# A nanobody against the helices of Spiaf_0962

The target is the bacterial UPF0145 protein Spiaf_0962, and the binder is a nanobody. The site poses a mixed chemical problem. Greasy helix residues such as Ile34, Phe38 and Leu59 sit among charged ones: Glu51, Lys62 and Arg63. A binder has to cover the first group and pair with the second.

Each variant below is compared with the parent sequence, the best design so far, and replaces it only if predicted to bind better. Every verdict on binding comes from a model's estimate of the interface, and the structures are computed too; nothing here has been measured. Residues are numbered sequentially along each chain, not by an antibody scheme.

Target sequence: MILVNTDFISGKQLDTLGIVKGTTVQSKHLGSDIMASFKTIVGGQLEGYTEMLNNARALATKRMVAEAEELGADGVINIRYYSSSITRNAAEVVVYGTAVKFG

Starting nanobody: QVQLVESGGGLVQAGGSLRLSCAASGSISAVFYTGWYRQAPGKQRELVAAILANDKIYYADSVKGRFTLSRDNAKNTVYLQMNSLKPEDTAVYYCNVNDDGDYWGQGTQVTVSS

In silico complex, binder last:
């Protein structure tokens, strides 16, 4: 699955399949037990938070890709990430794009 | 919604091996993390190993090189291979899956005799 934020994939003709999206909603309590343990493993508080935010984006992306796979897509173009609840140690990450098939 | 069933615990001599299994009632391929915690009597529960949605695997320093976490997505099962076991590894081991909720198994006892 090829993922880009451009409206094209170099060297490919694209047929549009539709919009796909993925969402991650993290519990505001995700950080209490998990974050404390994770700080020990990753060697610091900032590294722990950074890795958890990277993981939220990764999960949202996996969910978007699963939707694209259900449509038989070869790629997703025009990918955008949106965050709307990054307050008080909570993050909601949405990713969306246009599923495409190579012509 | 996800139910977790642990197995593979038991009594083992120091230096021995055990393989823990955690069978999930649903898919674990697209979850926030999957892993194992352990809790010894009188101590706080600690993270042992976790696999994240980005497929990175993290281990507590105390188990690095001895324990191996793996996942079989077709079987919705997570494994913890524990080698070179030490008495300080004695604990109840809990399978944990974090997705849209936080799910825990009931725990499996691991006892390492000296």
């Amino acid at each position: 699955m090829i993922l880009v934020n451009t409206d094209f994939i170099s060297g490919k003709q694209l047929d549009t399949l539709g919009i796909v999206k993925g969402t991650t909603v993290q519990s505001k309590h995700l950080g209490s037990d998990i974050m404390a343990s994770f700080k020990t493993i990753v060697g610091g508080q900032l590294e722990g938070y950074t890795e958890m935010l990277n993981n939220a984006r990764a999960l949202a992306t996996k969910r978007m890709v699963a939707e694209a796979e259900e449509l038989g897509a070869d790629g997703v173009i025009n990918i955008r990430y949106y965050s709307s609840s990054i307050t008080r140690n909570a993050a909601e990450v949405v990713v969306y794009g246009t599923a495409v098939k190579f012509g | 919604q996800v139910q977790l069933v642990e197995s593979g615990g038991g009594l083992v001599q120091a230096g021995g091996s055990l393989r823990l299994s955690c069978a999930a009632s649903g898919s674990i391929s697209a979850v926030f993390y999957t892993g194992w915690y352990r809790q010894a009597p009188g101590k706080q529960r600690e993270l042992v190993a976790a696999i994240l949605a980005n497929d990175k695997i993290y281990y507590a320093d105390s188990v690095k090189g001895r324990f191996t976490l793996s996942r079989d997505n077709a079987k919705n099962t997570v494994y913890l291979q524990m080698n070179s076991l030490k008495p300080e590894d004695t604990a109840v081991y809990y399978c944990n899956v974090n997705d849209d909720g936080d799910y825990w198994g009931q725990g499996t006892q691991v006892t390492v005799s000296s």

## 1. Asn54→Gln + Lys56→Ser

Problem: How much does the second binder loop (CDR2) depend on its polar contacts? In the parent sequence, Asn54 hydrogen-bonds to the target's Glu51 and, through its backbone, to Asn55. Lys56 forms a salt bridge with Glu51. Would one anticipate weaker binding from this variant?

Solution: Yes, much weaker binding is predicted, and the model cannot place either new residue reliably. A likely factor is charge: Ser56 has none to offer Glu51. The parent sequence stays.

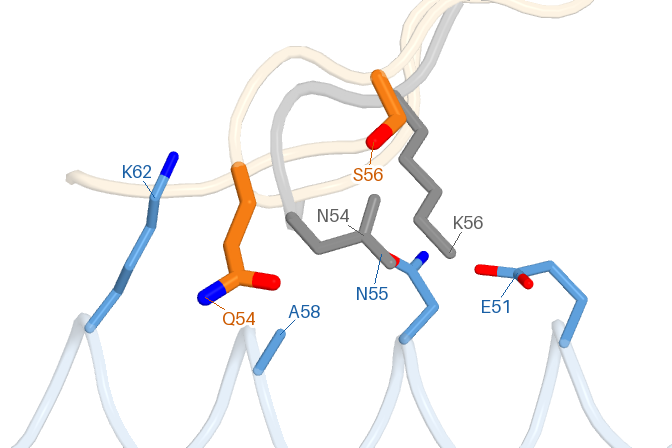
Asn54→Gln and Lys56→Ser (old side chains gray, new orange) near target residues Glu51, Asn55 and Lys62 (blue), with the variant laid onto the earlier pose. These views use one predicted model apiece and draw its polar contacts as dashes; a bond that most other predictions lack is treated as absent in the text.

## 2. Tyr33→Thr + Ala53→Asp

Problem: Can smaller or more polar residues serve at the loop tips? Tyr33, in the first loop (CDR1), lies against the target's Ile34. Ala53, in CDR2, touches Leu59 and makes backbone hydrogen bonds to Asn55 and Lys62. True or false: this variant no longer binds as well as the parent sequence.

Solution: True; the prediction is far weaker binding, without a trustworthy position for either residue. Thr33 is smaller than Tyr33 and probably covers less of the target. The parent sequence is unchanged.

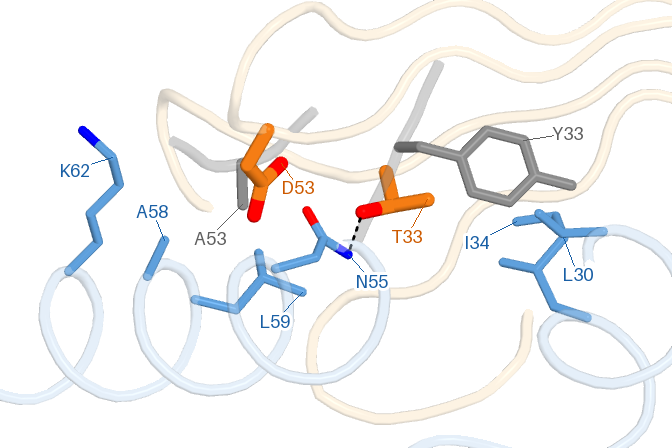
Tyr33→Thr and Ala53→Asp near target residues Ile34, Asn55, Leu59 and Lys62.

## 3. Ala30→Leu + Tyr58→Leu

Problem: Is extra grease useful here? Ala30 in CDR1 only grazes the target's Leu59 and Arg63. Tyr58 in CDR2 covers Phe38, Ile41 and Val42, and also contacts and hydrogen-bonds to Glu51. True or false: these mutations change binding very little.

Solution: False; binding is predicted to deteriorate sharply, and the new contacts are unresolved. Leucine is greasy but cannot replace tyrosine's hydrogen bond, which may contribute. The parent sequence carries on.

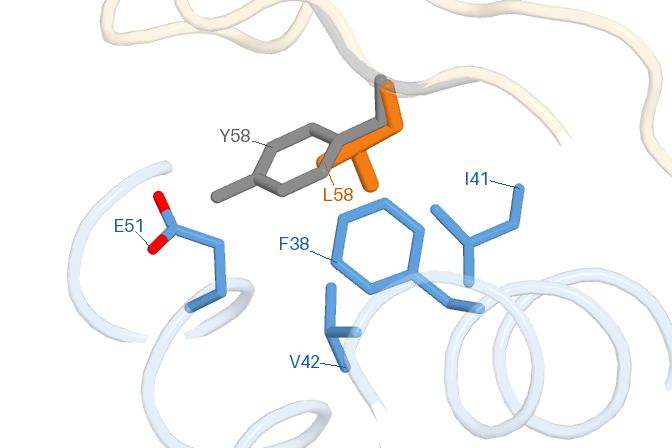
Tyr58→Leu near target residues Phe38, Ile41, Val42 and Glu51, with the variant laid onto the earlier pose.

## 4. Phe32→Ile + Leu52→Ile

Problem: Does the greasy patch care about side-chain shape? Phe32 in CDR1 touches the target's Gln26, Met52, Asn55, Ala56 and Leu59, with a backbone hydrogen bond to Asn55. Leu52 in CDR2 meets Phe38, Glu51 and Asn55. Should this variant bind less well?

Solution: Yes, the model expects much weaker binding and gives no dependable placement for the two isoleucines. Ile32 lacks the aromatic ring of Phe32, a plausible part of the loss. The parent sequence remains.

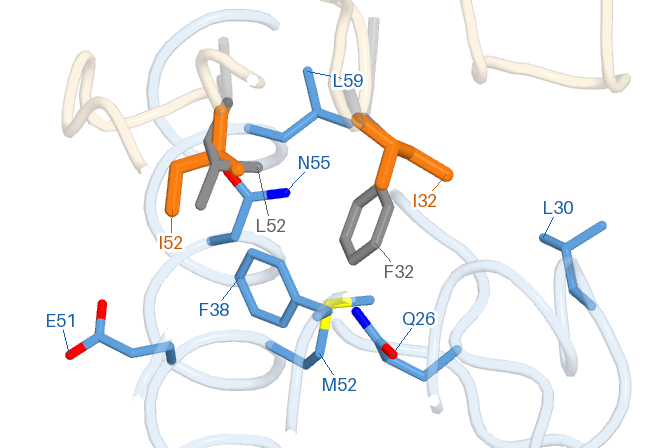
Phe32→Ile and Leu52→Ile near target residues Phe38, Met52, Asn55 and Leu59.

## 5. Phe32→Trp + Tyr33→Lys

Problem: What if position 32 gets a larger ring while its neighbor trades a ring for a charge? Phe32 still has the broad contacts just described, and Tyr33 rests on the target's Ile34. True or false: the variant binds less well than the parent sequence.

Solution: False; it is predicted to bind better and becomes the new parent sequence. Trp32 now reaches Thr24, Ile34, Phe38, Met52, Asn55, Ala56 and Leu59, while Lys33 touches Ser37. Trp32's greater size probably helps, though the two mutations were not separated.

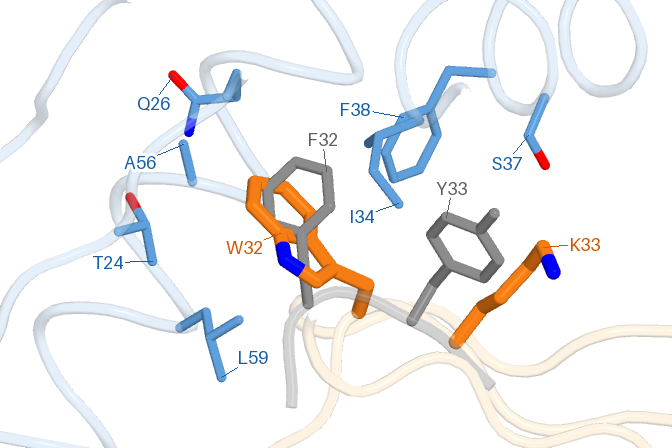
Phe32→Trp and Tyr33→Lys near target residues Thr24, Ile34, Ser37, Phe38 and Leu59.

## 6. Ser29→Asp + Trp32→Tyr + Asp99→Gln

Problem: Can a negative charge be moved from CDR3 to CDR1? Ser29 makes a backbone hydrogen bond to the target's Lys62, Trp32 covers the greasy patch, and Asp99 forms a salt bridge with Arg63. True or false: binding hardly changes.

Solution: False; weaker binding is predicted, so the parent sequence holds. Asp29 keeps the backbone bond and adds a salt bridge with Lys62. Tyr32 loses Thr24, Phe38 and Met52, though it gains Leu30 and a backbone bond to Asn55. Gln99, being neutral, cannot keep the salt bridge with Arg63, which may outweigh the gain.

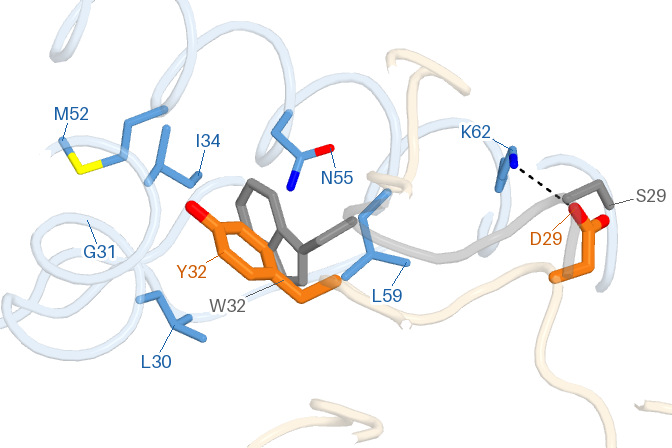
Ser29→Asp and Trp32→Tyr near target residues Leu30, Ile34, Met52, Leu59 and Lys62.

## 7. Ser29→His + Val31→Ala + Lys33→Asn

Problem: How tolerant is CDR1 around Trp32? Ser29 bonds to the target's Lys62 through its backbone, Val31 lightly brushes Leu59, and Lys33 touches Ser37. Would one anticipate weaker binding?

Solution: Yes, far weaker binding is predicted, with all three replacements left uncertain in position. Asn33 is shorter than Lys33 and uncharged, which may matter, but the mutations came together. The parent sequence stands.

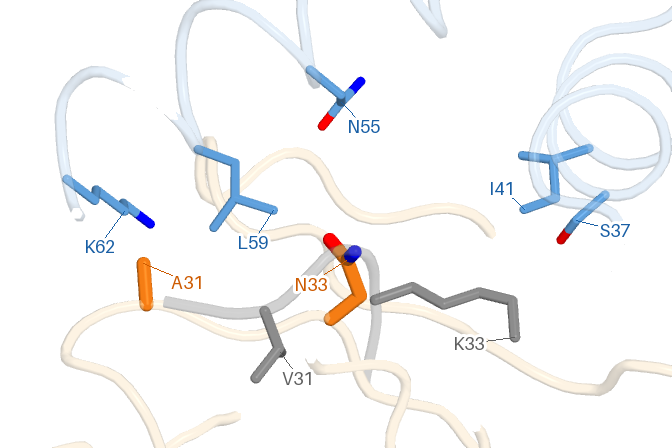
Val31→Ala and Lys33→Asn near target residues Ser37, Asn55 and Leu59, with the variant laid onto the earlier pose.

## 8. Ala30→Ser + Gly101→Ala + Asp102→Gln

Problem: Do modest changes at the interface's edge matter? Ala30 lies against the target's Lys62, whereas Gly101 and Asp102 in CDR3 have no lasting contact. True or false: this variant binds less well than the parent sequence.

Solution: True, and by a large predicted margin. None of the new residues is placed with confidence, and the old contacts do not explain so big a drop. The parent sequence is kept.

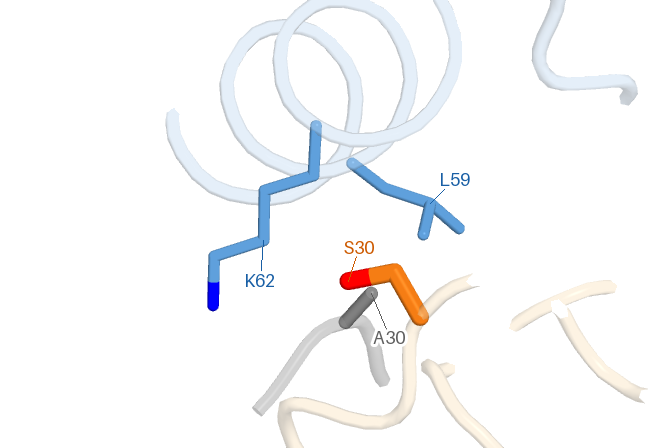
Ala30→Ser near target residues Leu59 and Lys62.

## 9. Ser29→Gly + Val31→Pro

Problem: Can CDR1 accept two residues with unusual backbone behavior? Ser29 provides the backbone hydrogen bond to the target's Lys62, and Val31 skims Leu59. True or false: binding changes very little.

Solution: False; the predicted binding falls steeply. Gly29 loses its contact with Lys62, Pro31 still only skims Leu59, and the binder's Leu52 lets go of Asn55. These losses fit the result but do not say which mutation is to blame. The parent sequence persists.

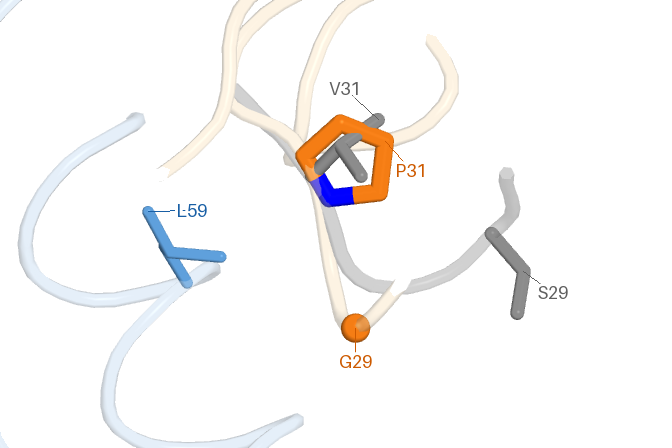
Ser29→Gly and Val31→Pro near target residue Leu59, with the old binder laid onto the new pose.

## 10. Asn54→Lys + Asp100→Thr + Asp102→Asn

Problem: What happens when the binder sheds negative charge? Asn54 hydrogen-bonds to the target's Glu51 and contacts Asn55, also through a backbone bond. Asp100 forms a salt bridge with Arg63; Asp102 has no steady contact. Is weaker binding to be anticipated?

Solution: Yes, much weaker binding is expected by the model, which cannot settle the new side chains. Thr100 has no charge to pair with Arg63, a likely contributor. The parent sequence is retained.

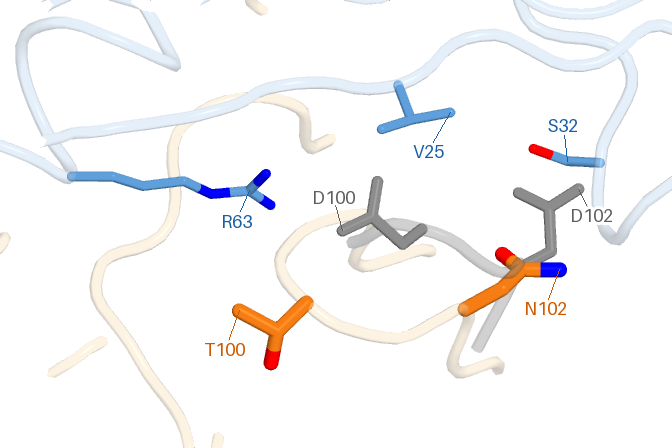
Asp100→Thr and Asp102→Asn near target residues Val25, Ser32 and Arg63, with the variant laid onto the earlier pose.

## 11. Trp32→Tyr + Lys33→Tyr + Tyr58→Gln

Problem: Could two tyrosines side by side cover the patch? Trp32 spans it from the target's Thr24 to Leu59, Lys33 touches Ser37, and Tyr58 meets Ile41 and Val42. True or false: the variant falls short of the parent sequence.

Solution: True; binding is predicted to be far weaker. Tyr32 touches only Thr24 and Leu59, plus hydrogen bonds to Val25's backbone and, from its own backbone, to Asn55. Tyr33 gains Ile34 and Phe38, Gln58 keeps only Ile41, and the binder's Arg45 pairs with Asp33. Tyr32 is smaller than Trp32, and its reduced coverage may weigh most. The parent sequence stays in place.

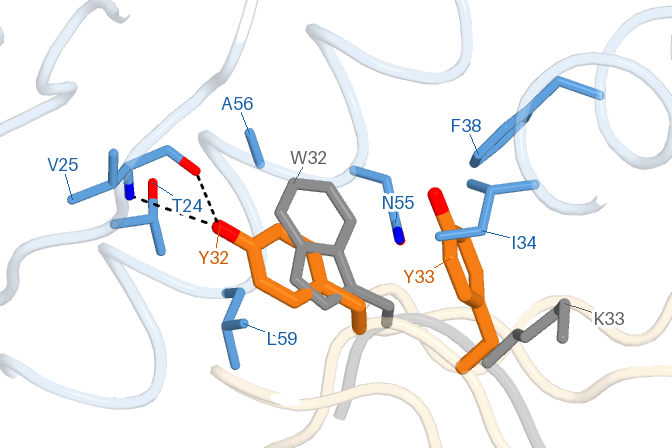
Trp32→Tyr and Lys33→Tyr near target residues Thr24, Val25, Ile34, Phe38 and Leu59.

## 12. Leu52→Ala + Lys56→Gly + Asn98→Gln

Problem: How far can CDR2 be trimmed? Leu52 touches the target's Phe38, Glu51 and Asn55, Lys56 pairs with Glu51, and Asn98 in CDR3 grazes Ile34. True or false: these mutations make little difference.

Solution: False; a large loss of binding is predicted. Ala52 keeps only Phe38, Gly56 touches nothing steadily, and Gln98 just grazes Asp33 and Ile34. Lys33 gains a hydrogen bond to Ser37, but Trp32 loses Phe38. The lost bulk and charge in CDR2 plausibly explain much of this. The parent sequence survives.

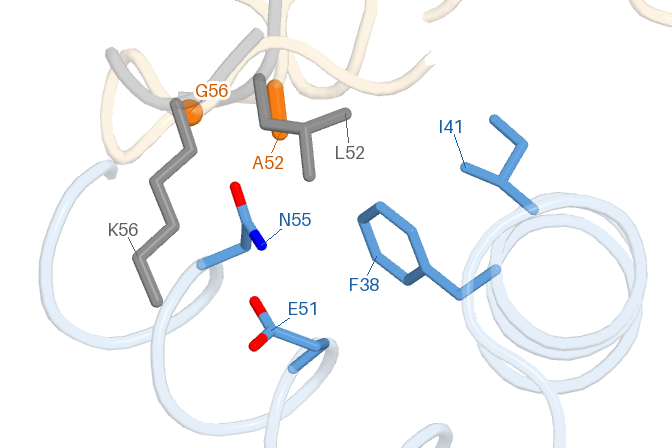
Leu52→Ala and Lys56→Gly near target residues Phe38, Ile41, Glu51 and Asn55.

## 13. Ser29→Tyr + Gly101→Tyr

Problem: Can an aromatic side chain make use of a lysine? Ser29 meets the target's Lys62 only through a backbone hydrogen bond, and Gly101 has no steady contact. Would one anticipate weaker binding than the parent sequence gives?

Solution: No, better binding is predicted, and this variant becomes the parent sequence. Tyr29 keeps the backbone bond and lays its side chain against Lys62, while Tyr101 still finds no steady contact. Tyr29's larger side chain is the likelier source of the gain, but the pair was not split. Nearby, Leu52 swaps Asn55 for Ile41, and Tyr58 loses Val42.

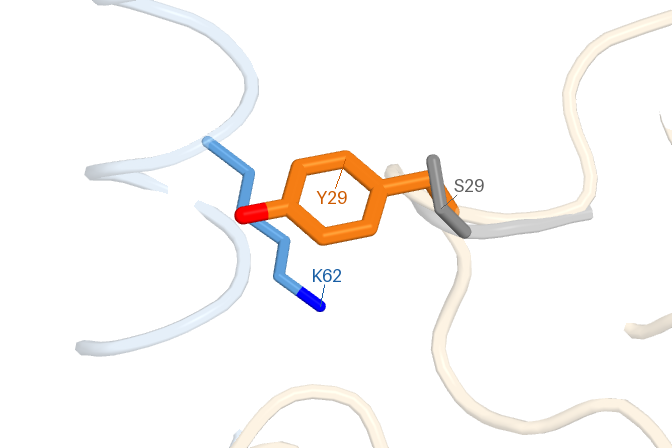
Ser29→Tyr near target residue Lys62.

## 14. Tyr29→Glu + Ala30→Leu + Val31→Pro

Problem: Would a negative charge suit Lys62 better than a ring? Tyr29 holds the target's Lys62 by side-chain contact and a backbone bond. Ala30 grazes Leu59, Lys62 and Arg63, and Val31 grazes Leu59. True or false: the variant binds less well.

Solution: True; much weaker binding is predicted. Glu29 makes no steady contact despite its favorable charge. Leu30 gains Lys62 and Arg63, including a backbone bond to Arg63, and Pro31 merely grazes Leu59. Trp32 loses Met52. Losing Tyr29's contacts probably hurts, though the companions may too. The parent sequence is not replaced.

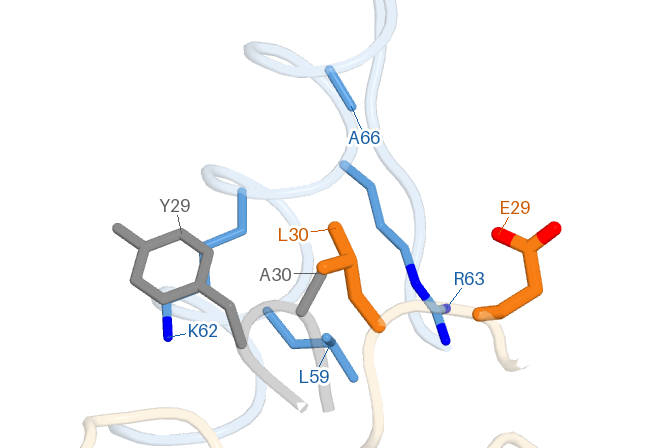
Tyr29→Glu and Ala30→Leu near target residues Leu59, Lys62, Arg63 and Ala66.

## 15. Thr34→Val + Leu52→Tyr + Asn54→Thr

Problem: Can position 52 be greasy and polar at once? Leu52 touches the target's Phe38 and Ile41. Asn54 hydrogen-bonds to Glu51 and, by its backbone, to Asn55; Thr34 makes no steady contact. True or false: binding changes very little.

Solution: False; binding is predicted to improve, giving a new parent sequence. Tyr52 touches Ile34, Ser37, Phe38 and Asn55 and hydrogen-bonds to Ser37. Thr54 gives up Glu51 but keeps the backbone bond and touches Asn54 and Asn55. Val34 remains without contact. The whole pose shifts, bringing Lys33 to Asp33 and Trp32 to Leu30. Tyr52's size and polar hydroxyl may both help, but no mutation was tested alone.

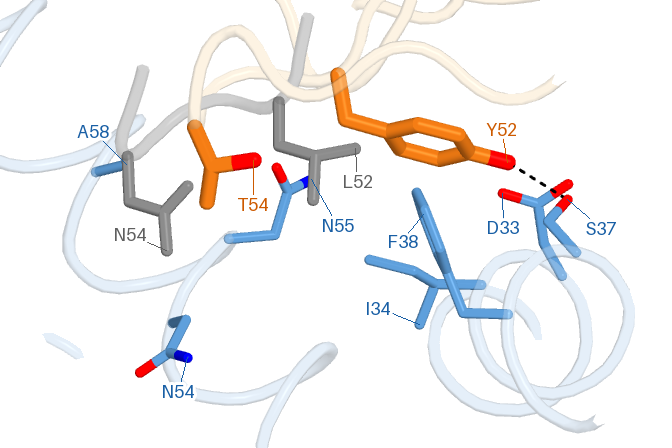
Leu52→Tyr and Asn54→Thr near target residues Ile34, Ser37, Phe38, Asn54 and Asn55.

## 16. Ala30→Leu + Tyr58→Gln + Asn98→Arg

Problem: Can CDR3 exploit the target's Asp33? Asn98 only skims the target's Leu30, Ala30 grazes Leu59, Lys62 and Arg63, and Tyr58 touches Ser37. Would one anticipate weaker binding?

Solution: No, comparable binding is predicted, so the parent sequence stays. Arg98 forms a salt bridge with Asp33 and hydrogen bonds to Ser32 and to the backbone of His29 and Leu30. Leu30 of the binder reaches Lys62, Arg63 and Ala66, and Gln58 hydrogen-bonds to Ser37. Meanwhile Tyr29 loses its backbone bond to Lys62, Trp32 loses Leu59, and Tyr52 loses its hydrogen bond to Ser37. Gains and losses may simply offset.

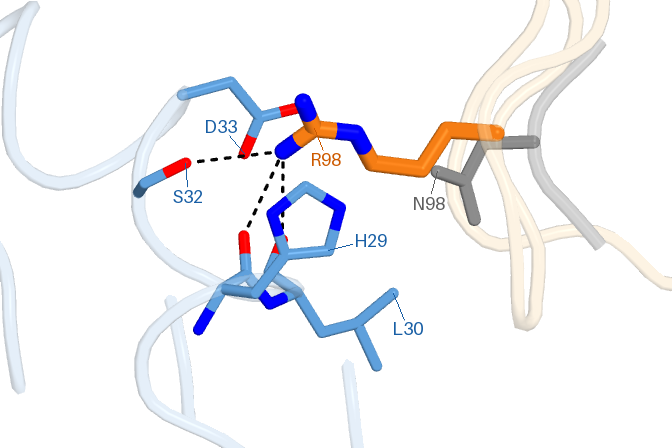
Asn98→Arg near target residues His29, Leu30, Ser32 and Asp33.

## The overall best

The best design is the variant from section 15, predicted to bind far better than the starting nanobody.

Final nanobody: QVQLVESGGGLVQAGGSLRLSCAASGSIYAVWKVGWYRQAPGKQRELVAAIYATDKIYYADSVKGRFTLSRDNAKNTVYLQMNSLKPEDTAVYYCNVNDDYDYWGQGTQVTVSS

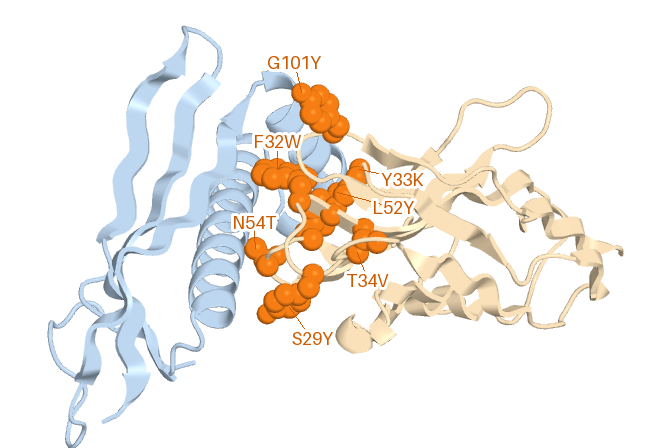
The whole final complex, with the target pale blue, the binder pale orange and the side chains that differ from the start shown as orange spheres.

## What this target wants from a binder

The predictions favor a large aromatic anchor at position 32. Tryptophan appears in every improved design, while variants with isoleucine or tyrosine there fare worse, always alongside other mutations. Position 52 favors tyrosine, which covers Ile34 and Phe38 and can bond to Ser37; variants with isoleucine or alanine do poorly. At position 29, tyrosine against Lys62 is favored, whereas variants with aspartate, glutamate, histidine or glycine all lose ground.

Charge should match the target's. Lys56 faces Glu51, Asp55 faces Lys62, and Asp99 and Asp100 face Arg63; variants that neutralize position 56, 99 or 100 are all predicted to be weaker. Lys33 suits the final pose, where it pairs with Asp33. Position 54 accepts threonine in the best design, but variants with glutamine or lysine score poorly.

It seems wise to avoid trimming CDR2 or placing proline at position 31. Position 58 is less clear: glutamine appears in both a much weaker variant and a comparable one. Since mutations always came in groups, these are leanings to test one at a time, not settled rules.